The target was a protein from Actinomycetes containing a heavy-metal-associated (HMA) domain, and the sequence used may represent only one domain of it. The site lay on a helical surface and the loops beside it, where aliphatic side chains were interspersed with charged and polar ones.

Target sequence: MGQIVTVQVEGMDCAACGRRLQKVLGRLDGVGAVEADHATGAVRVRFDAGRVDAEALAQLAAEWVEQAGFTVTGTDIGGKEVRS

The binder was a nanobody of 126 residues, numbered here sequentially along the chain rather than by an antibody scheme.

Starting sequence: EVQLQASGGGLVQAGGSLRLSCAASGRTASILLMAWFRQAPGKEREFVTAIFWSGGTTSYTDSVKGRFTISRDNAKNTVYLEMNSLKPEDTAVYYCATRDRRNVAPIKNPNNYAYWGQGTQVTVSS

The two are predicted to dock like this:
Amino acid sequence: MGQIVTVQVEGMDCAACGRRLQKVLGRLDGVGAVEADHATGAVRVRFDAGRVDAEALAQLAAEWVEQAGFTVTGTDIGGKEVRS
Amino acid sequence: EVQLQASGGGLVQAGGSLRLSCAASGRTASILLMAWFRQAPGKEREFVTAIFWSGGTTSYTDSVKGRFTISRDNAKNTVYLEMNSLKPEDTAVYYCATRDRRNVAPIKNPNNYAYWGQGTQVTVSS
């Protein structure tokens, strides 16, 4: 079943920044689609829960975002928290 | 290239407590999480608990929730398992295990771990 990890990011100020994070995170095994929204700072990572542990992915994704030079302000599993 | 040393097992009466330790050495920066598995005689290794290296997020198998607590001491690269209210069914060899930080496979499957400590025996008498 497809699930979503949302990484909330500061410093992703432009579409090119978002595309770079999409490329980086898309290289993770078991990840389907990565959607970065530089206007909200949300990076949504779609994955196969049968092949990927959601918490392990959230931790690794946050680390890769920070290694790329951005600041992670939160993570959420389940894709529900992008409203507001 | 990660070495794990588990210790702290022993014989204890039902209702008692033990504290296990798992010390990591070598390339410890490659660790994303540490897990405890246990194996009773004639059974397969089963997941007990895990702690993530950053943030301290934990996971527990249902049968130990509320009784076992996993923790980490970052300065010592050591993970602890505090076991309280022990029951005879907790009798097993306890193993700590880890894997490369890039491995995001399910954490409860022992086949997804590359580095294992030697086991430490926990025996709970009635």

All structures and outcomes described here were computed, and none was tested experimentally. In the starting model, the nanobody's Leu32 in CDR1 and Phe52 in CDR2 lay against the target helix around Ala56, while Ser54 and Thr57 of CDR2 hydrogen-bonded to the target's Gln59 and Glu55, respectively. CDR3 stretched from the target's Arg51 to its Glu63. Each trial mutated the best nanobody so far, termed the reference, which changed only when a variant improved on it.

The first trial put serine in place of Leu32 and tyrosine in place of Phe52, and predicted binding was weaker. Leu32 had rested on the target's Ala56, and Phe52 on its Glu55, Ala56 and Gln59. The variant could not be placed on the target with confidence, and the two mutations could not be judged separately.

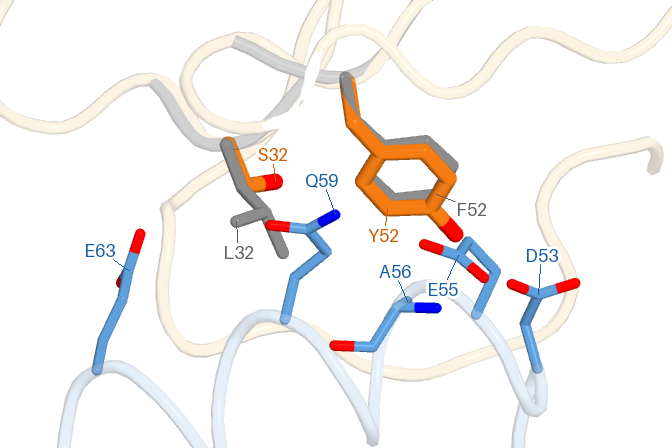
Serine in place of Leu32 and tyrosine in place of Phe52, overlaid on the reference pose near the target's Glu55, Ala56 and Gln59, with old side chains gray, new ones orange and target residues blue. These views use one predicted model apiece and draw its polar contacts as dashes; a bond that most other predictions lack is treated as absent in the text.

Histidine in place of Leu32, tried alone, gave weaker predicted binding. No reliable pose emerged. The rigid, polar ring may have fitted less well than leucine against the methyl group of the target's Ala56.

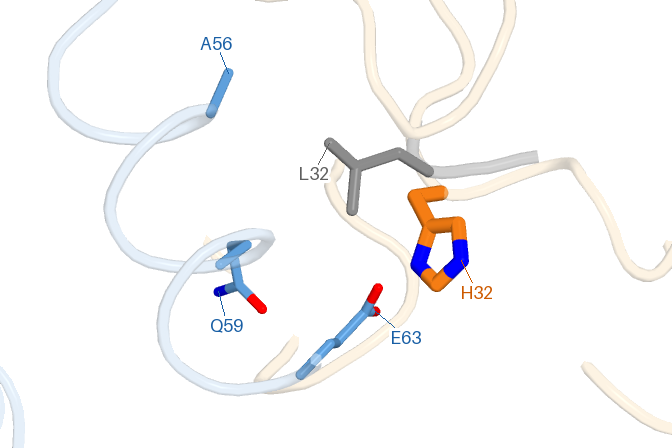
Histidine in place of Leu32, overlaid on the reference pose near the target's Ala56, Gln59 and Glu63.

With glutamine in place of Arg102 and asparagine in place of Val104, both in CDR3, predicted binding was essentially unchanged. Residue 102 only grazed the target's Leu60 in either form. Asn104 retained valine's contacts with the target's Val52 and Ala56 and its main-chain hydrogen bond with Asp53. It lost Leu60 but donated a hydrogen bond to the backbone of Asp29, an exchange that may have balanced out.

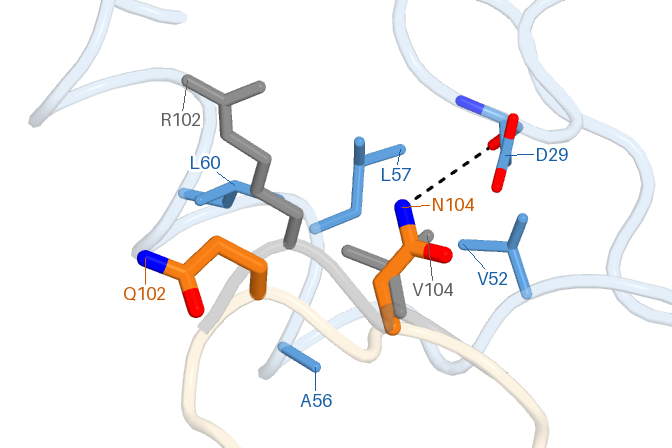
Glutamine in place of Arg102 and asparagine in place of Val104, with the target's Asp29, Val52, Ala56 and Leu60.

Leucine in place of Val104 made predicted binding much stronger, and this variant became the reference. The longer side chain gave up the target's Val52 but reached Leu28 and Leu57, while keeping Ala56, Leu60 and the backbone bond with Asp53. It probably filled this leucine-lined hollow more completely, shielding more nonpolar surface from water.

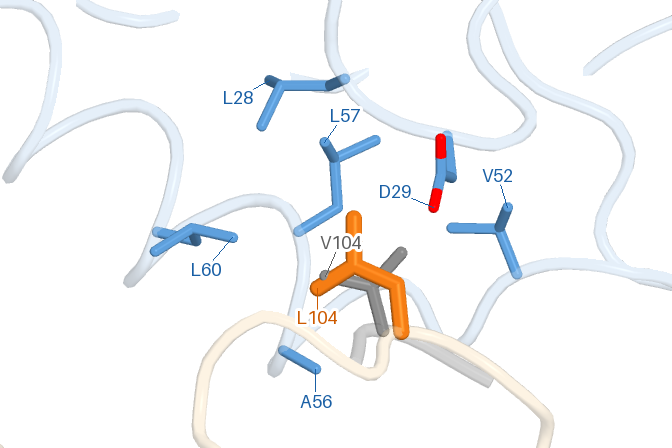
Leucine in place of Val104, among the target's Leu28, Val52, Ala56, Leu57 and Leu60.

Next came proline in place of Ala105, for which predicted binding was much weaker. The alanine had only skimmed the target's Arg51 and Asp53, yet the variant had no dependable pose. Proline restricts the backbone and lacks an amide hydrogen, so it may have disturbed the segment that held the neighbouring Leu104 against the target.

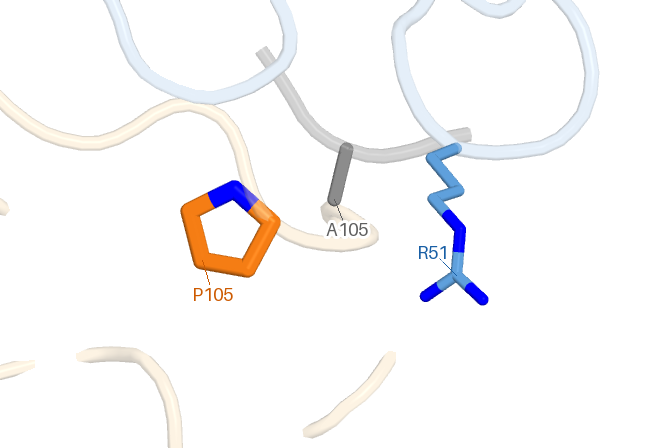
Proline in place of Ala105, near the target's Arg51.

Alanine in place of Leu33 in CDR1, together with aspartate in place of Ala114 in CDR3, left predicted binding far weaker. Neither position touched the target consistently before or after, so the contacts offered no explanation. An indirect effect on the shape of the loops was possible.

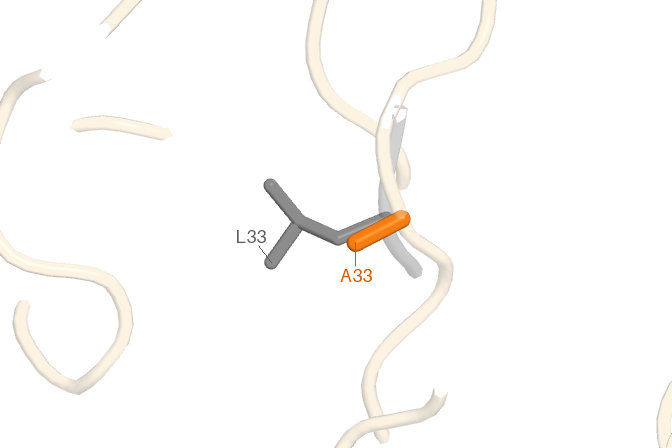
Alanine in place of Leu33, with no target residue near enough to be drawn.

When valine was put in place of Leu32 and isoleucine in place of Leu104, predicted binding became much weaker. Leu32 had been lying against the target's Ala56 and Gln59, and Leu104 in the hollow, but the variant's position was uncertain. Both replacements are hydrophobic but branch next to the backbone, so shape may have mattered at one or both positions.

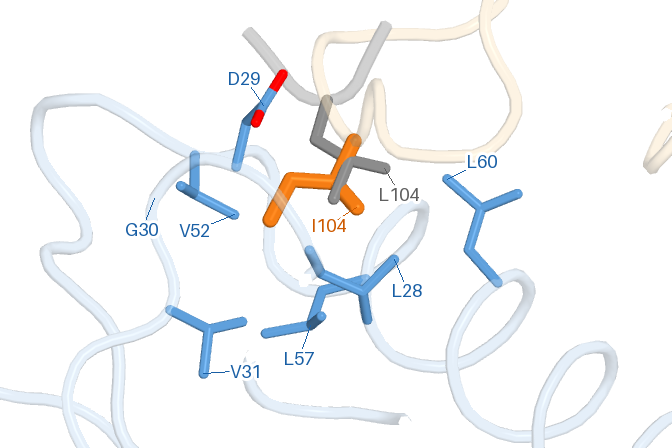
Isoleucine in place of Leu104, with the target's Leu28, Val52, Leu57 and Leu60.

The eighth trial combined histidine in place of Phe52 with valine in place of Leu104, and predicted binding was much weaker. No convincing pose was found. Returning to valine presumably forfeited the reach to the target's Leu28 and Leu57. The starting design had adopted a pose with that same valine, however, which suggested that histidine was also a poor substitute for the phenyl ring against the target helix.

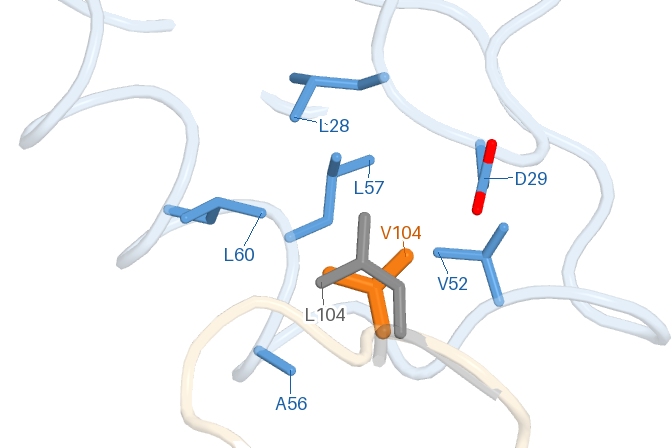
Valine in place of Leu104, with the target's Leu28, Ala56, Leu57 and Leu60.

Tyrosine in place of Phe52, paired with arginine in place of Ala105, gave stronger predicted binding, and both mutations were carried forward. Tyr52 preserved the ring's contacts with the target's Glu55, Ala56 and Gln59 and also reached Asp53, whose carboxylate was a natural hydrogen-bond partner for its hydroxyl. Arg105, like the alanine, hardly met the target's Arg51 and Asp53. The contacts thus pointed to tyrosine, although it was not tested alone. Its appearance in the first trial had been in a different setting, alongside Ser32 and Val104.

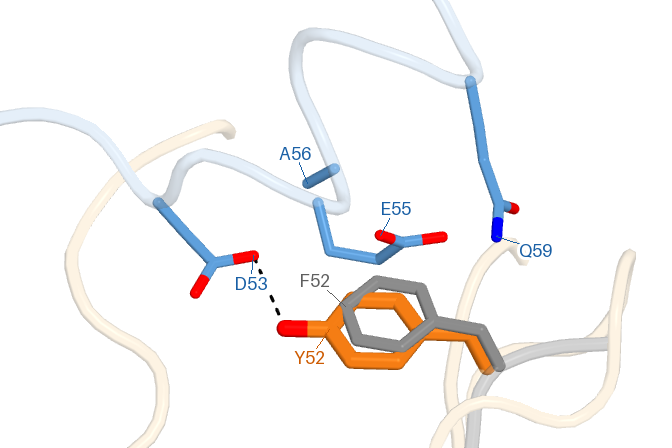
Tyrosine in place of Phe52, with the target's Asp53, Glu55, Ala56 and Gln59.

With isoleucine in place of Ser54, predicted binding was weaker. The hydrogen bond to the target's Gln59 came from the nanobody backbone and survived, so the contacts did not account for the loss. A bulky, branched residue may have been awkward in this part of CDR2.

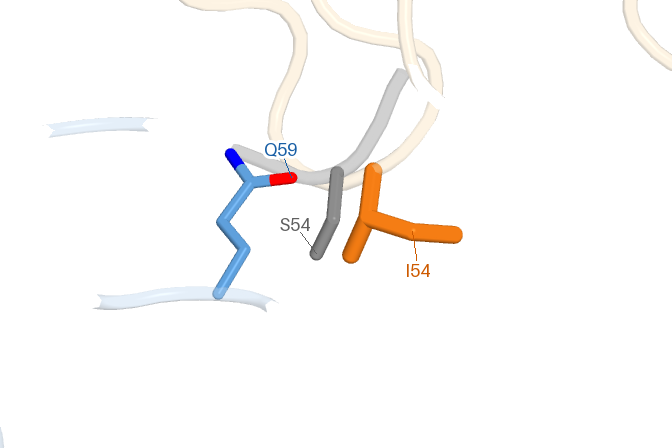
Isoleucine in place of Ser54, beside the target's Gln59.

Tryptophan in place of Arg101 in CDR3 resulted in much weaker predicted binding. The arginine had lain along the target's Leu60 and formed a salt bridge with Glu63, whereas the variant lacked a trustworthy pose. An indole cannot supply that positive charge, and its bulk may have added to the cost.

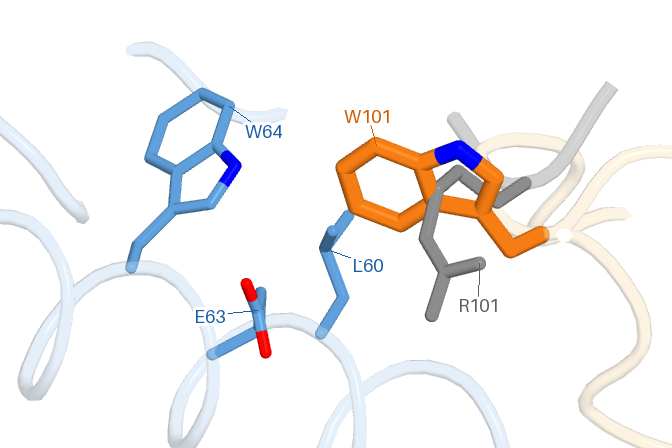
Tryptophan in place of Arg101, near the target's Leu60, Glu63 and Trp64.

Leucine in place of Trp53 in CDR2 left predicted binding about the same. Neither side chain made lasting contact with the target. The adjacent Ser54 lost its backbone hydrogen bond to the target's Gln59 without evident penalty, suggesting that this bond contributed little.

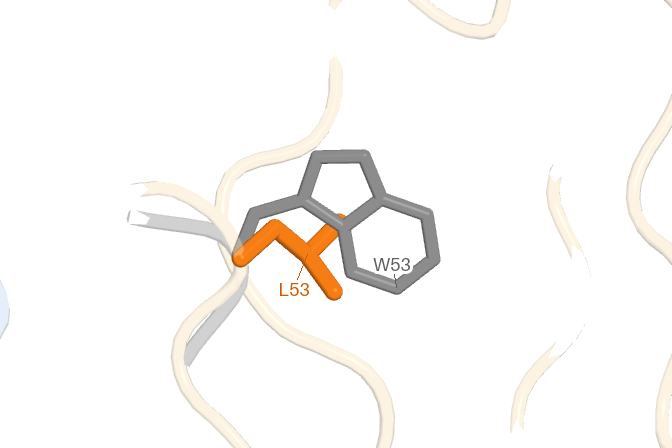
Leucine in place of Trp53, with no target residue within drawing range.

The thirteenth trial placed arginine at Leu32 and glycine at Ser54, and predicted binding was stronger, making this the new reference. Arg32 exchanged leucine's contacts with the target's Ala56 and Gln59 for a salt bridge with Glu63. Gly54 only brushed Gln59, and the nanobody's Arg102 shifted from the target's Trp64 to Leu60. The added charge pair was a plausible source of the gain, since arginine had a reach and charge that serine, histidine and valine lacked, but glycine's backbone freedom could also have helped.

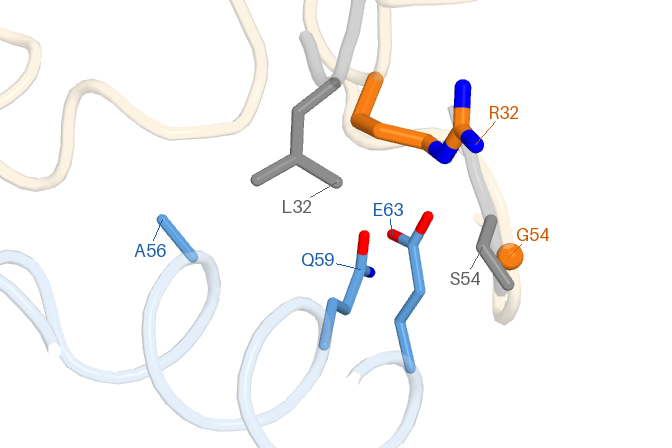
Arginine in place of Leu32 and glycine in place of Ser54, with the target's Ala56, Gln59 and Glu63.

For serine in place of Tyr52, predicted binding was far weaker. Tyrosine had covered the target's Asp53, Glu55 and Ala56 and hydrogen-bonded to Asp53, while the variant yielded no credible pose. Serine retained a hydroxyl but probably could neither deliver it as far nor replace the ring's surface.

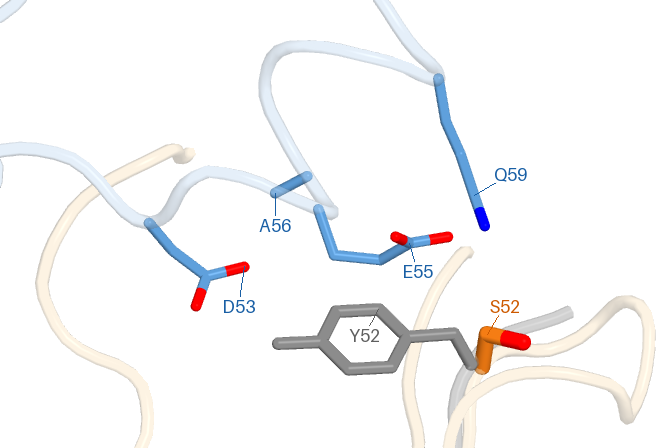
Serine in place of Tyr52, overlaid on the reference pose near the target's Asp53, Glu55 and Ala56.

Threonine in place of Pro106 in CDR3 made no appreciable difference to predicted binding. It lay against the target's Arg51 as proline had and added a main-chain hydrogen bond with that residue. The bond may have been offset by the loss of proline's rigidity, and Pro106 was retained.

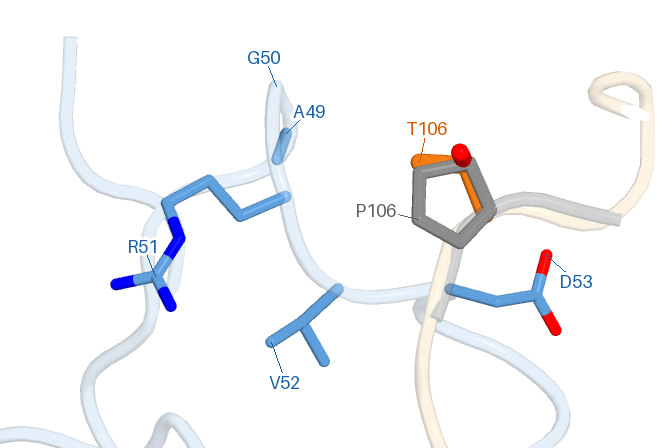
Threonine in place of Pro106, beside the target's Arg51 and neighbouring residues.

Asparagine in place of Tyr52, with glutamine in place of Pro106, produced much weaker predicted binding. The model could not position this variant confidently. Asparagine, like serine, lacked the ring that had covered the target's Asp53, Glu55 and Ala56, though a cost from glutamine at the Arg51 contact could not be excluded.

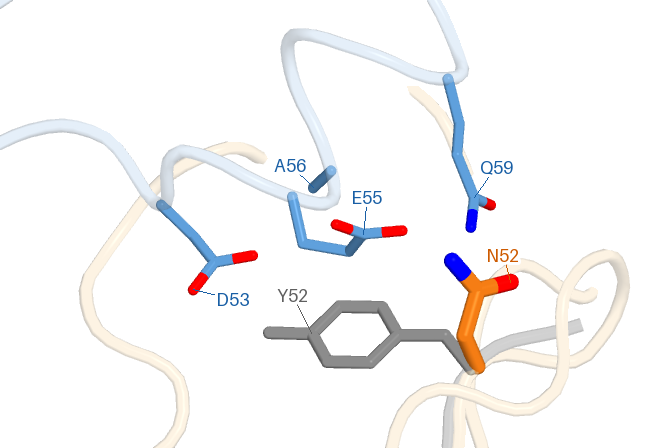
Asparagine in place of Tyr52, overlaid on the reference pose near the target's Asp53, Glu55 and Ala56.

With tyrosine in place of Arg99 and histidine in place of Ile107, both in CDR3, predicted binding was much weaker. Arg99 had lightly touched the target's Asp53 and Ala56, and Tyr99 grazed only Asp53. His107 kept isoleucine's contact with Asp53 and added backbone and side-chain hydrogen bonds to it. The nanobody's Arg32 gained contact with the target's Ala56 and a hydrogen bond to Gln59, while its Arg102 left Leu60. These largely added contacts did not explain the outcome, though removing a positive charge near an acidic surface may have contributed.

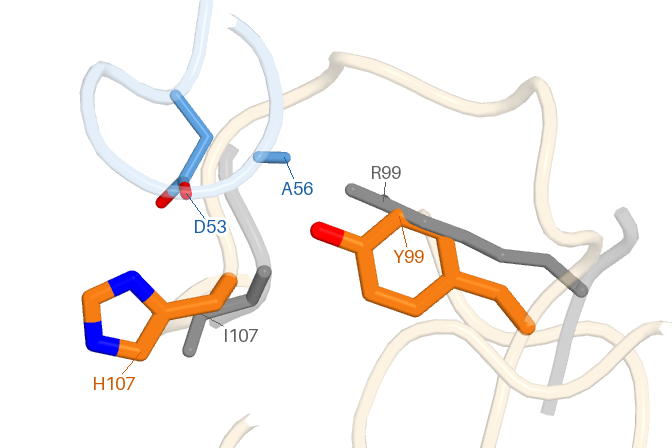
Tyrosine in place of Arg99 and histidine in place of Ile107, with the target's Asp53 and Ala56.

Lysine in place of Arg101 gave stronger predicted binding and was adopted into the reference. Like arginine, it lay against the target's Leu60 and Glu63 and formed a salt bridge with the latter, while the nanobody's Arg102 lost its contact with Leu60. The contacts gave no clear reason for the gain. The slimmer lysine may have shared Glu63 more easily with the nanobody's Arg32.

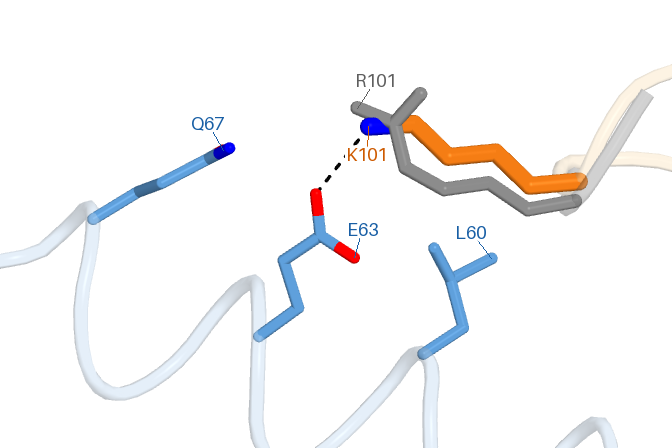
Lysine in place of Arg101, with the target's Leu60, Glu63 and Gln67.

Arginine in place of Tyr52, combined with tryptophan in place of Pro106, made predicted binding much weaker. No reliable pose remained to compare with tyrosine's hold on the target's Asp53, Glu55 and Ala56 or proline's on Arg51. A positive charge beside those acidic residues did not rescue the variant, although the bulky tryptophan may have been partly responsible.

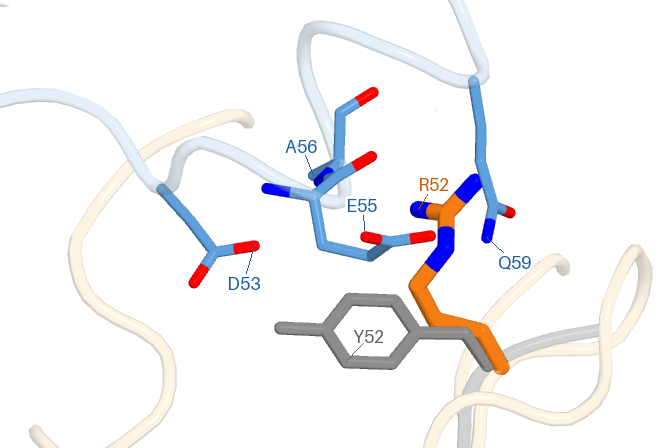
Arginine in place of Tyr52, overlaid on the reference pose near the target's Asp53, Glu55 and Ala56.

The best design overall was that of the eighteenth trial, which differed from the start by Arg32, Tyr52, Gly54, Lys101, Leu104 and Arg105. Its predicted binding was much stronger than that of the starting nanobody, and its interface was modelled with confidence. In that model, the backbone of Gly54 hydrogen-bonded to the target's Gln59.

Final sequence: EVQLQASGGGLVQAGGSLRLSCAASGRTASIRLMAWFRQAPGKEREFVTAIYWGGGTTSYTDSVKGRFTISRDNAKNTVYLEMNSLKPEDTAVYYCATRDKRNLRPIKNPNNYAYWGQGTQVTVSS

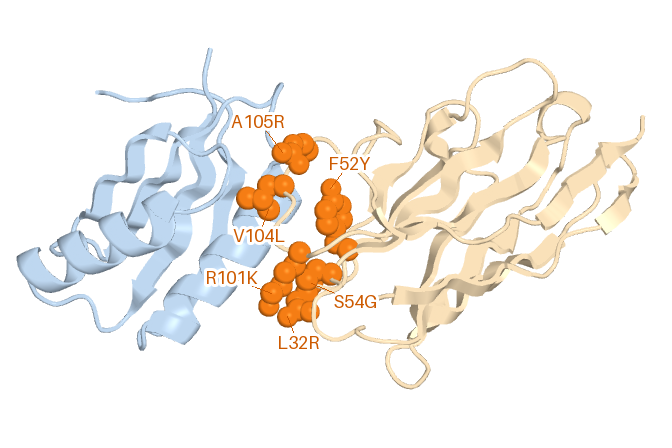
The final complex, with the target pale blue, the nanobody pale orange and side chains that differ from the start shown as orange spheres.

Taken together, the predictions favored leucine at nanobody position 104, filling the hollow formed by the target's Leu28, Ala56, Leu57 and Leu60 while its backbone paired with Asp53. At position 52 they favored a six-membered aromatic ring against the target helix, with tyrosine also able to bond to Asp53. They favored long, positively charged side chains facing the target's Glu63, lysine at position 101 and probably arginine at 32. The nanobody's Thr57, Pro106 and Ile107 completed the interface at the target's Glu55, Arg51 and Asp53, respectively, with threonine tolerated at 106, and a small residue appeared to suit position 54.

The predictions disfavored small polar residues at 52, histidine at 32, isoleucine at 54, tryptophan at 101 and proline at 105. They also argued for caution with the paired changes at 33 and 114 and at 99 and 107, where little or no direct contact was lost. Extra hydrogen bonds did not by themselves ensure stronger predicted binding, and this target appeared to reward well-fitted hydrophobic packing bordered by complementary charge.